# Nanobody mutants against a UPF0033 domain protein

The target is a UPF0033 domain-containing protein from Ostreibacterium oceani.

Target sequence: MPHAAETQTEPHCEPLCDGQATPFADETITEIVDARGLICPLPVLKTRLALSTMQSGQCVQVMATDATSQDDMPVFAELTGHTLRKKTTLHENGQAVFVYLFEAK

Starting nanobody, numbered sequentially along the chain: QVQLQESGGGLVQAGGSLRLSCAASGTPISSYNWGWYRQAPGKQREWVAGILRGGLAEYADFVKGRFTISRDNAKNTVFLQMNSLKPEDTAVYYCNRLTGSGRESPGPWGKGTQVTVSS

Backbone model:
Amino acid sequence: MPHAAETQTEPHCEPLCDGQATPFADETITEIVDARGLICPLPVLKTRLALSTMQSGQCVQVMATDATSQDDMPVFAELTGHTLRKKTTLHENGQAVFVYLFEAK
Amino acid sequence: QVQLQESGGGLVQAGGSLRLSCAASGTPISSYNWGWYRQAPGKQREWVAGILRGGLAEYADFVKGRFTISRDNAKNTVFLQMNSLKPEDTAVYYCNRLTGSGRESPGPWGKGTQVTVSS
């Protein structure tokens, strides 16, 4: 039994990605920024870089493990005008992974 | 619990410069994101500039290119360098924490520092 495809603990909890497993199922995601294991300021800086190359309305999914990202990402969105559309928390091997969906302004 | 003391204001001619300081006590400034606000007589307090703890800074359009926000964690102080000042910049300037609510800050507010720009 593939535990990612069959586990329904919550739709946004399963991190396995074989084309179907995503915490933001109804969203079109143009880019994924993997910032897991990185500490402040890198998750926000990588998010800014990704958004700077995107057209208005395009979305990026960002994954981070640094807990300070939970405070900083909303402020980043407000300061830059990008939209933080959704956020959720997954668990991978007992570690919290904070997942953010930004829409470029 | 948190106390904020703004300083560095004064009277300056148009085109001049001032550097404002916001000394915080009761909290390390490294624990938060920070902003500068201003309030002219009869107007609501408005956001001027913000800085994330990681160093990313943004500015209101009316000061972009003229003002620079910065901080020194060792001095527990946030700064606003104000260049090319205009009479329209005349206001009391305040610092406070940013929380993602834009114009709203949890307070408490300091007394502010008066900036008066003469033509």

Every structure and binding outcome here is a computed prediction, and nothing has been measured.

## 1. Arg53→Asn

In the starting design, the first baseline, CDR2 residue Arg53 forms salt bridges with target Asp71 and Asp72 and lies against Cys40. With Arg53→Asn, predicted affinity decreases sharply, and the baseline stays. The mutant has no reliable pose, probably because short, neutral asparagine cannot replace arginine's charge pairing with the two aspartates.

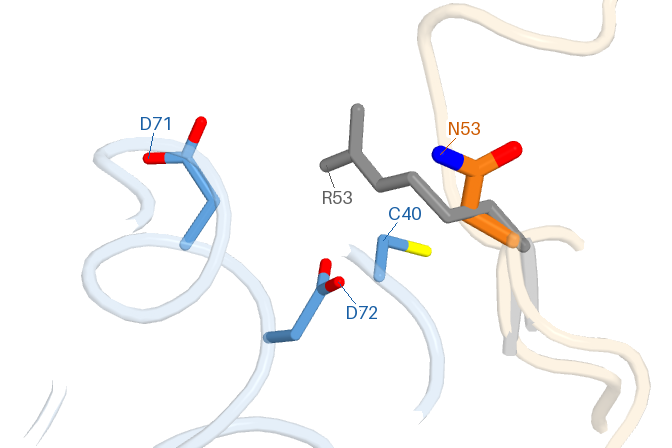
Arg53→Asn on the baseline pose near Cys40, Asp71 and Asp72, with the old side chain gray, the new one orange and target residues blue. Each close-up shows one of several predicted models, with close polar atoms joined by dashes; the text counts only contacts that most of the models share.

## 2. Arg53→Leu, Leu98→Asp, Gly100→Ser

Arg53→Leu replaces the same salt-bridging residue. In CDR3, Leu98→Asp changes a contact with target Val75 and Leu79, and Gly100→Ser a residue grazing Pro74, Val75 and Glu78. The set is expected to hurt badly and is dropped. No convincing complex forms; losing arginine and putting a charge against hydrophobic residues could each contribute.

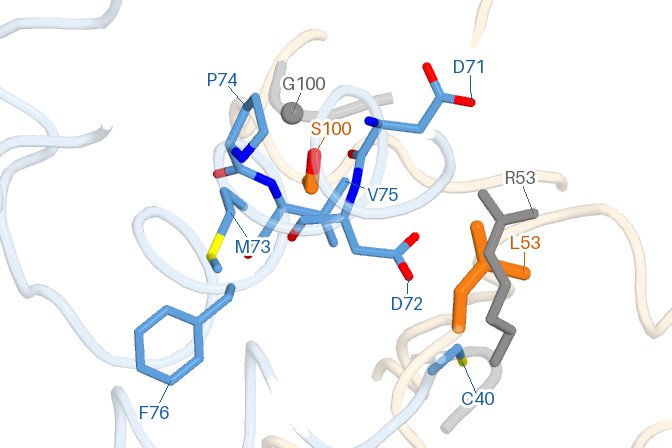
Arg53→Leu and Gly100→Ser on the baseline pose near target Asp71, Asp72, Pro74 and Val75.

## 3. Ser101→Asp, Arg103→Lys

Ser101→Asp and Arg103→Lys alter two CDR3 residues that only brush target Glu78. Predicted affinity increases, making this mutant the baseline. Lys103 rests against Glu78 and forms a backbone hydrogen bond with it, while Asp101 stays peripheral. A closer fit to this acidic residue may explain the gain, though neither mutation is isolated.

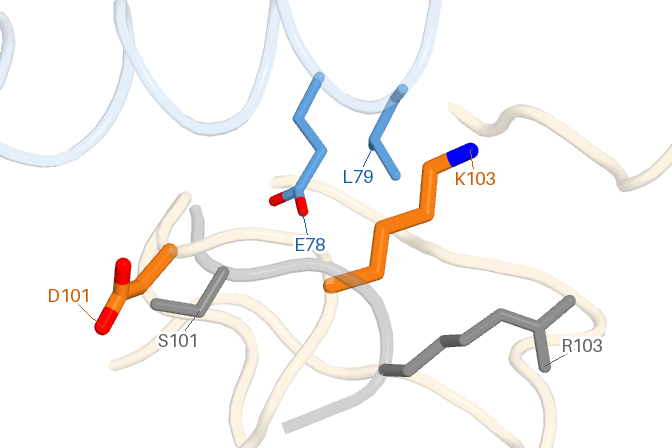
Arg103→Lys and Ser101→Asp beside target Glu78 and Leu79.

## 4. Gly50→Asp, Thr99→Asp

Gly50→Asp in CDR2 and Thr99→Asp in CDR3 replace residues lightly touching target Leu79 and Val75, respectively. The pair is expected to hurt greatly, so neither is kept. The pose becomes uncertain, perhaps because both carboxylates would border a hydrophobic patch on an otherwise acidic helix.

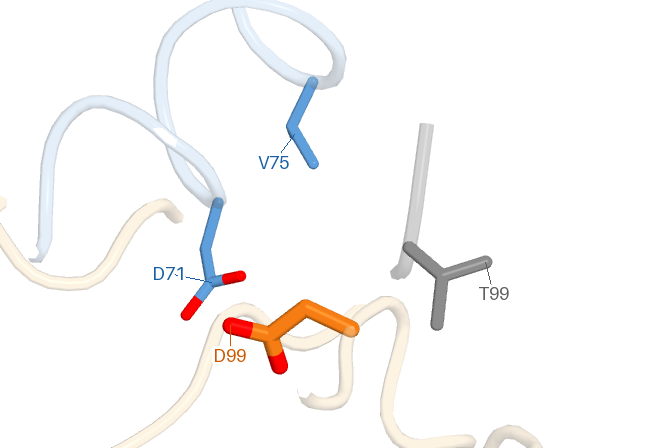
Thr99→Asp on the baseline pose near target Asp71 and Val75.

## 5. Glu58→Gln, Leu98→Tyr, Glu104→Asn

CDR2's Glu58 contacts target Leu79 and Thr80, Leu98 covers Val75 and Leu79, and CDR3's Glu104 skims Glu78. The mutant carries Glu58→Gln, Leu98→Tyr and Glu104→Asn. A large decrease in predicted affinity rules it out, and no dependable pose emerges. Tyrosine may crowd the patch, and glutamine cannot form the salt bridge to target Arg48 seen in the starting design.

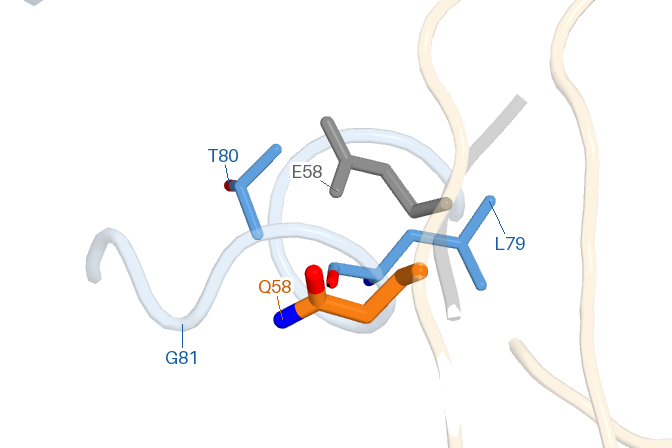
Glu58→Gln near target Leu79, Thr80 and Gly81.

## 6. Asn33→His, Lys103→Arg

Asn33→His changes a CDR1 residue that hydrogen-bonds to target Asp72 and touches Val75. Lys103→Arg reverses the earlier mutation beside Glu78. Predicted affinity decreases, and the baseline holds.

His33 hydrogen-bonds to both target Asp71 and Asp72, and Arg103 to the backbone of Glu78 and Leu79. Binder Arg53 trades Cys40 for the backbone of Thr68. Lost packing on Glu78 may matter, but these contacts do not clearly explain the decline.

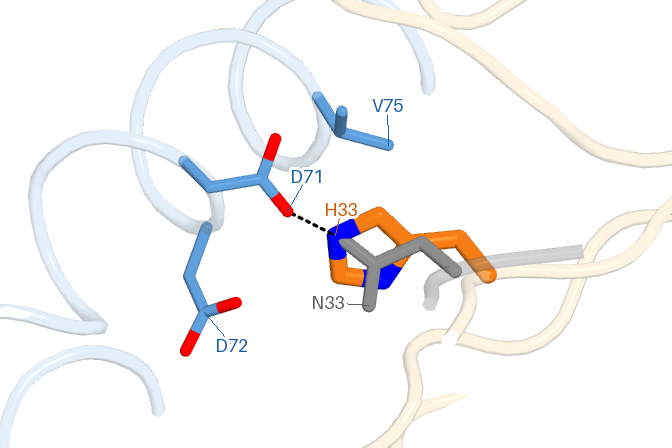
Asn33→His beside target Asp71, Asp72 and Val75.

## 7. Gly54→Ala, Gly100→Asp, Asp101→Gly

Gly54→Ala alters a CDR2 residue just touching the target's Cys40–Pro41 loop. Gly100→Asp replaces a residue with a backbone hydrogen bond to target Glu78, and Asp101→Gly one that grazes it. Together they are expected to hurt severely and are discarded. No pose is trustworthy. Asp100 might repel Glu78, or position 54 might lack room for a side chain.

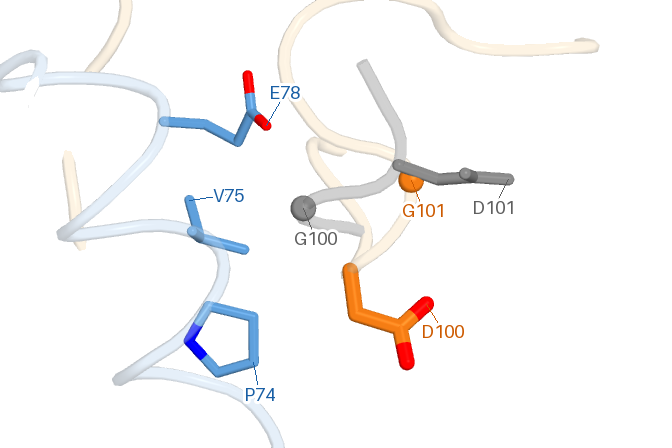
Gly100→Asp and Asp101→Gly near target Pro74, Val75 and Glu78.

## 8. Lys103→Val

Lys103→Val acts alone on the residue that packs against target Glu78 and shares a backbone hydrogen bond with it. Predicted affinity decreases steeply, so lysine stays. The complex is no longer well defined. Valine lacks both reach and positive charge, and its branching near the backbone may also disturb the loop.

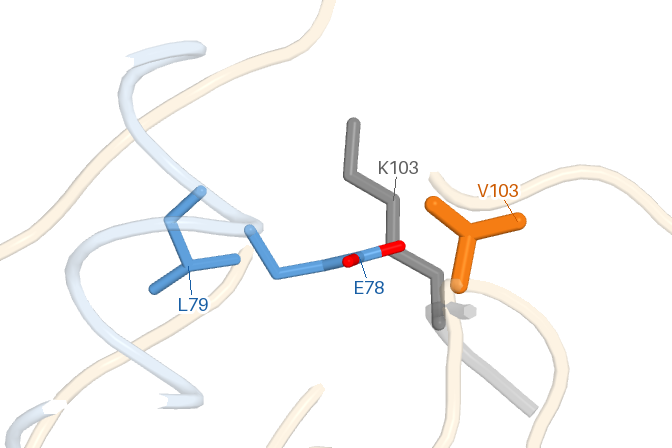
Lys103→Val beside target Glu78 and Leu79.

## 9. Arg53→His, Gly102→Asp, Lys103→Tyr

Arg53→His replaces the partner of target Asp71, Asp72 and Cys40. Gly102→Asp and Lys103→Tyr change two CDR3 residues with backbone hydrogen bonds to Glu78. This combination is expected to hurt considerably and is set aside. It finds no clear pose, plausibly because two positive charges disappear and a negative one arrives opposite an acidic surface.

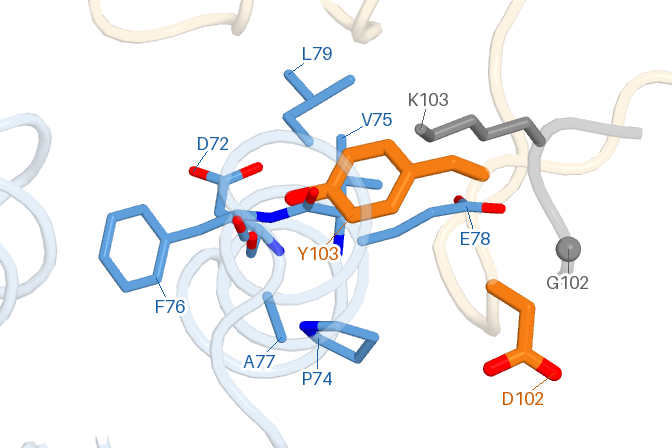
Lys103→Tyr and Gly102→Asp on the baseline pose near target Val75, Glu78 and Leu79.

## 10. Asn33→His, Leu56→His, Pro106→Asp

Asn33→His returns at the contact with target Asp72 and Val75. It is joined by Leu56→His in CDR2, where leucine lies against Arg48 and Phe76, and Pro106→Asp in CDR3, which has no lasting contact. The trio is expected to help and becomes the baseline.

His33 hydrogen-bonds to the backbone of target Asp71 and packs against Asp71, Asp72 and Val75. His56 settles against Val44, Leu45 and Arg48, while Asp106 makes no steady contact. Binder Arg53 and Gly54 gain backbone hydrogen bonds to Asp72, which Leu52 now touches too. Arg53 gives up Cys40 and its Asp72 salt bridge, and Leu98 leaves Val75. The reseating of CDR2 may underlie the gain, but His33 also appeared in mutant 6, and no single mutation can take the credit.

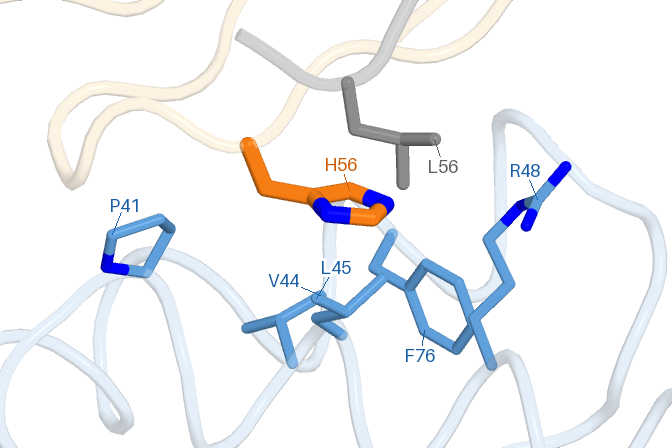
Leu56→His among target Val44, Leu45, Arg48 and Phe76.

## 11. His33→Arg, Arg53→Leu, Gly54→His

His33→Arg, Arg53→Leu and Gly54→His all change residues gripping target Asp71 and Asp72, with His33 also touching Val75. Predicted affinity decreases drastically, leaving the baseline in place. No credible pose remains. Arginine at 33 apparently does not make up for its loss at 53, and His54 may crowd the backbone's approach to Asp72.

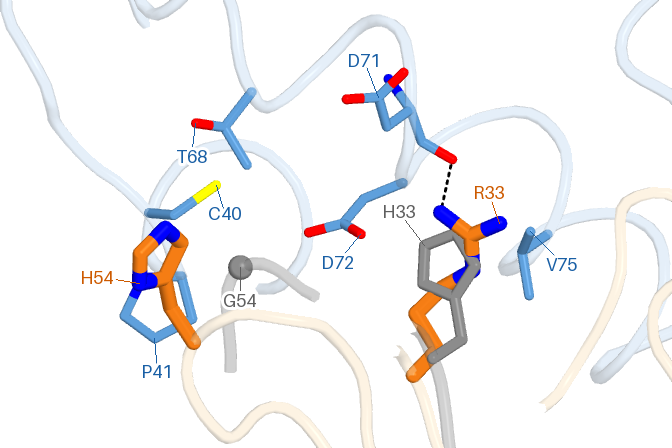
His33→Arg and Gly54→His near target Cys40, Pro41, Asp71 and Asp72.

## 12. His56→Ile, Asp101→Ser

His56→Ile changes the residue against target Val44, Leu45 and Arg48, and Asp101→Ser one at the fringe of Glu78. The mutations are expected to hurt substantially and are not retained.

Ile56 keeps those neighbors and adds Pro41, while Ser101 stays marginal. Binder Arg53 regains its Asp72 salt bridge and Ala57 gains a backbone hydrogen bond to Arg48. However, His33 swaps its packing and backbone bond at Asp71 for a side-chain bond, and Leu52 leaves Asp72. This shift may be costly, though the contacts hardly explain so large a loss.

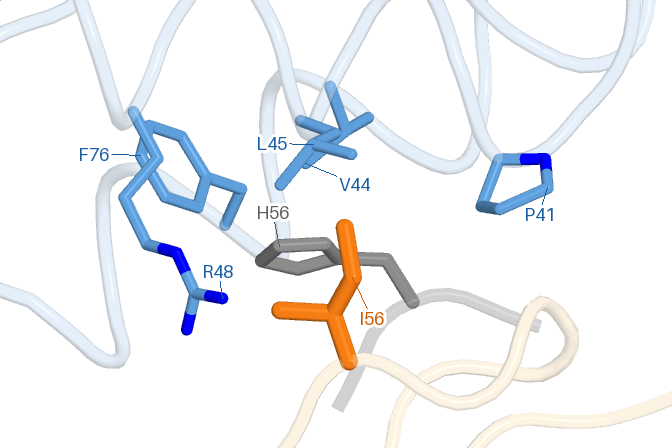
His56→Ile among target Pro41, Val44, Leu45 and Arg48.

## 13. His56→Leu, Asp101→Gly, Lys103→Leu

His56→Leu restores the original residue at the contact with target Val44, Leu45 and Arg48. Asp101→Gly and Lys103→Leu replace residues that now only skim Glu78. Predicted affinity again decreases by a wide margin, and the baseline stands.

Leu56 trades Val44 for Phe76, Gly101 loses contact, and Leu103 packs on Glu78 with a backbone hydrogen bond. Despite other gains, including Arg53's salt bridge to Asp72, His33 lets go of Asp71's backbone and Leu52 of Asp72. The resemblance to mutant 12 suggests that His56 supports those contacts, although both mutants also lose Asp101.

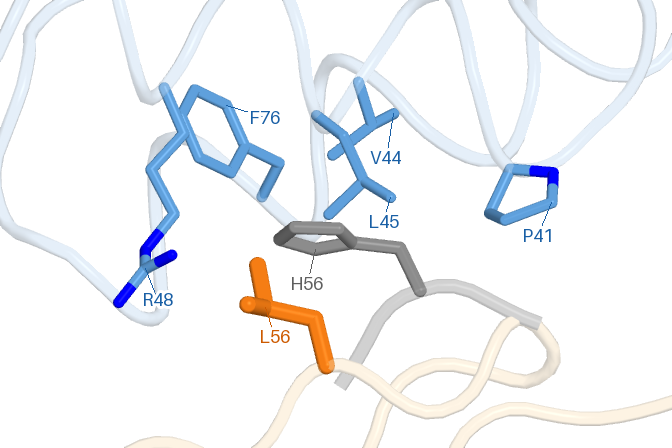
His56→Leu among target Val44, Leu45, Arg48 and Phe76.

## 14. Glu58→Asp

Glu58→Asp shortens a side chain that forms a salt bridge with target Arg48 and lies against Phe76, Leu79 and Thr80. It is expected to hurt heavily, so glutamate remains. The mutant cannot be placed with confidence. Since the charge is unchanged, the missing methylene probably matters for reaching Arg48 while covering the neighboring helix.

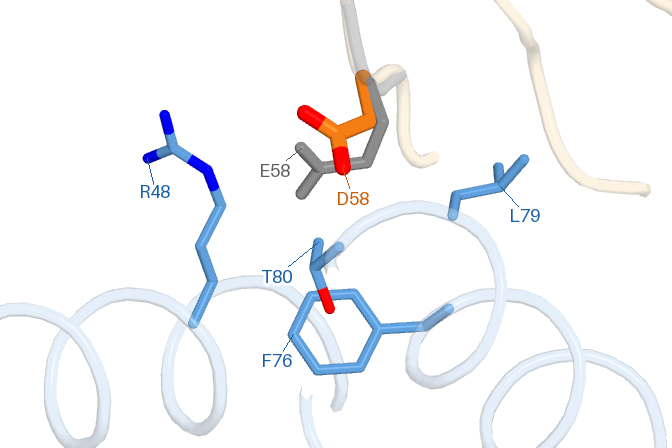
Glu58→Asp on the baseline pose near target Arg48, Phe76, Leu79 and Thr80.

## 15. Leu52→Ala, Arg53→Gln, Leu98→Asn

CDR2's Leu52 sits on target Asp72, Val75 and Phe76, Arg53 holds Asp71 and Asp72, and Leu98 touches Leu79. With Leu52→Ala, Arg53→Gln and Leu98→Asn, predicted affinity decreases markedly, and none is carried forward. The pose is unresolved, likely because hydrophobic cover and a salt bridge are removed together.

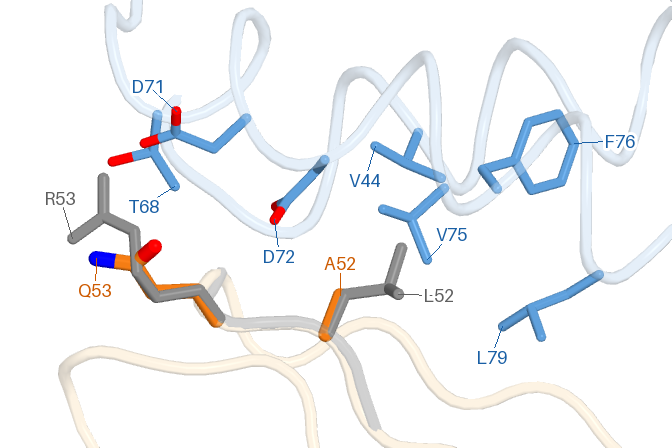
Leu52→Ala and Arg53→Gln on the baseline pose near target Asp71, Asp72, Val75 and Phe76.

## 16. Leu52→Lys

Leu52→Lys alone changes the contact with target Asp72, Val75 and Phe76. The expected effect is to hurt a great deal, and leucine is kept. No reliable complex appears. Despite the nearby aspartate, the position seems to need nonpolar bulk, and burying a charge against Val75 and Phe76 would be costly.

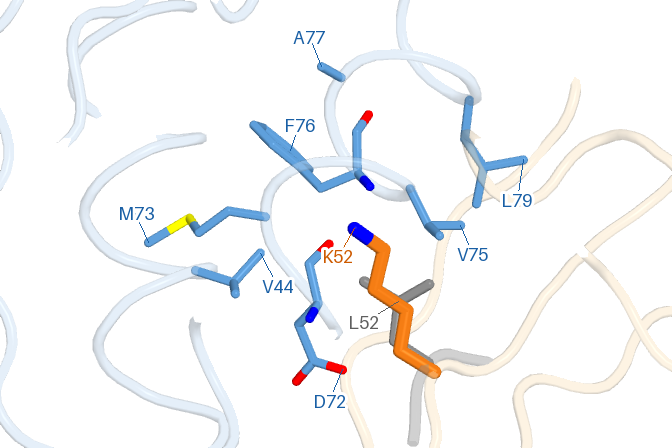
Leu52→Lys on the baseline pose near target Asp72, Val75 and Phe76.

## 17. Pro28→Asp, Gly100→Lys, Asp101→Asn

Pro28→Asp in CDR1 and Gly100→Lys replace residues with no stable target contact, while Asp101→Asn changes one brushing target Glu78. Predicted affinity increases, and the baseline takes all three. Asp28 stays clear of the target, Lys100 grazes Val75 and Asn101 grazes Glu78. These contacts explain little, but a more positive CDR3 may suit the acidic helix.

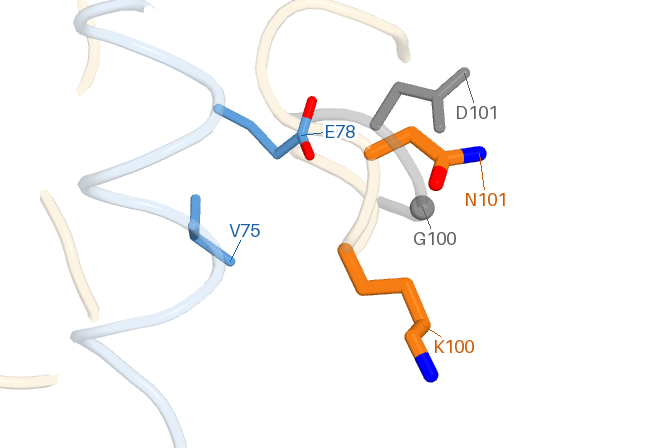
Asp101→Asn and Gly100→Lys near target Val75 and Glu78.

## 18. His33→Tyr, Thr99→Leu, Lys100→Gln

His33→Tyr enlarges the ring that meets target Asp71, Asp72 and Val75. Thr99→Leu and Lys100→Gln change residues at the edge of Val75. The mutant is expected to hurt strongly and is not adopted.

Tyr33 adds hydrogen bonds to target Asp72, Gln100 bonds to Asp71, and Leu99 remains marginal. Yet binder Leu52 loses Val75 and Phe76, and Arg53 loses its backbone bond to Asp72. The new polar contacts may come at the price of displacing CDR2.

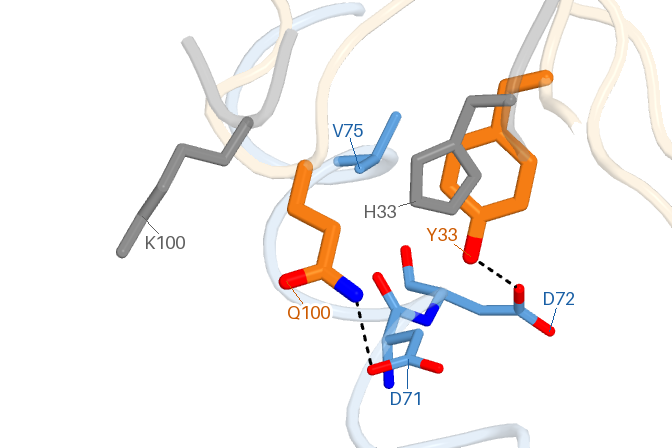
His33→Tyr and Lys100→Gln beside target Asp71, Asp72 and Val75.

## 19. Glu104→Pro

Glu104→Pro changes a CDR3 residue that has no persistent contact with the target. It is expected to help and joins the baseline. Pro104 makes no steady contact either, so the benefit is presumably indirect: proline may stiffen the loop, or removing a negative charge may ease the approach to target Glu78.

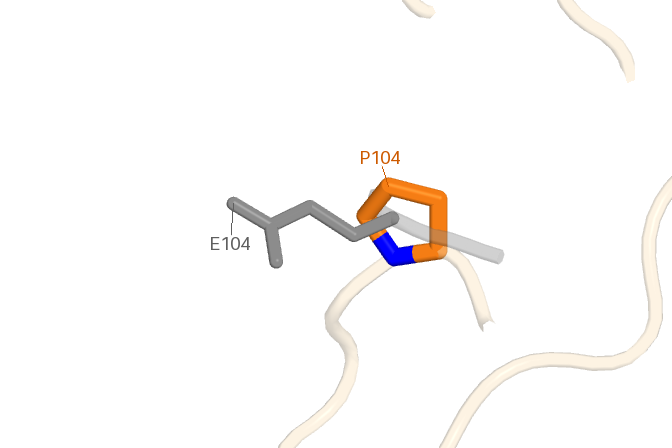
Glu104→Pro, with no target residue close enough to be drawn.

## The best design and what the target favors

Mutant 19 is the best design, with a confidently modelled interface and predicted affinity far above the start. It carries Pro28→Asp, Asn33→His, Leu56→His, Gly100→Lys, Ser101→Asn, Arg103→Lys, Glu104→Pro and Pro106→Asp.

Final sequence: QVQLQESGGGLVQAGGSLRLSCAASGTDISSYHWGWYRQAPGKQREWVAGILRGGHAEYADFVKGRFTISRDNAKNTVFLQMNSLKPEDTAVYYCNRLTKNGKPSDGPWGKGTQVTVSS

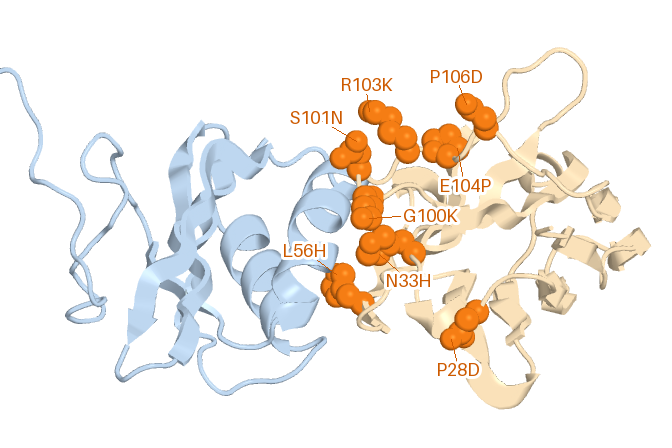
The whole final complex, with the target pale blue, the binder pale orange and side chains that differ from the start as orange spheres.

The predictions favor a binder that covers the target's Val75, Phe76 and Leu79 with hydrophobic side chains, here Leu52 and framework Trp47, and matches the charges around them. Long side chains suit those charges: binder Arg53 pairs with target Asp71 and hydrogen-bonds to Thr68, Glu58 pairs with Arg48, and Lys103 with Glu78. Single mutations support each of these three choices, as well as leucine at 52.

With less direct evidence, the predictions favor binder His33 against target Asp71 and Val75, His56 against Val44, Leu45 and Arg48, and Gly54 where the backbone approaches Asp72. A less acidic and possibly stiffer CDR3 around positions 100 to 104 also appears useful.

They disfavor shortening the salt-bridging side chains or putting charge on the hydrophobic patch. Extra contacts are also a poor trade when they appear to pull CDR2 away from target Asp72, Val75 and Phe76.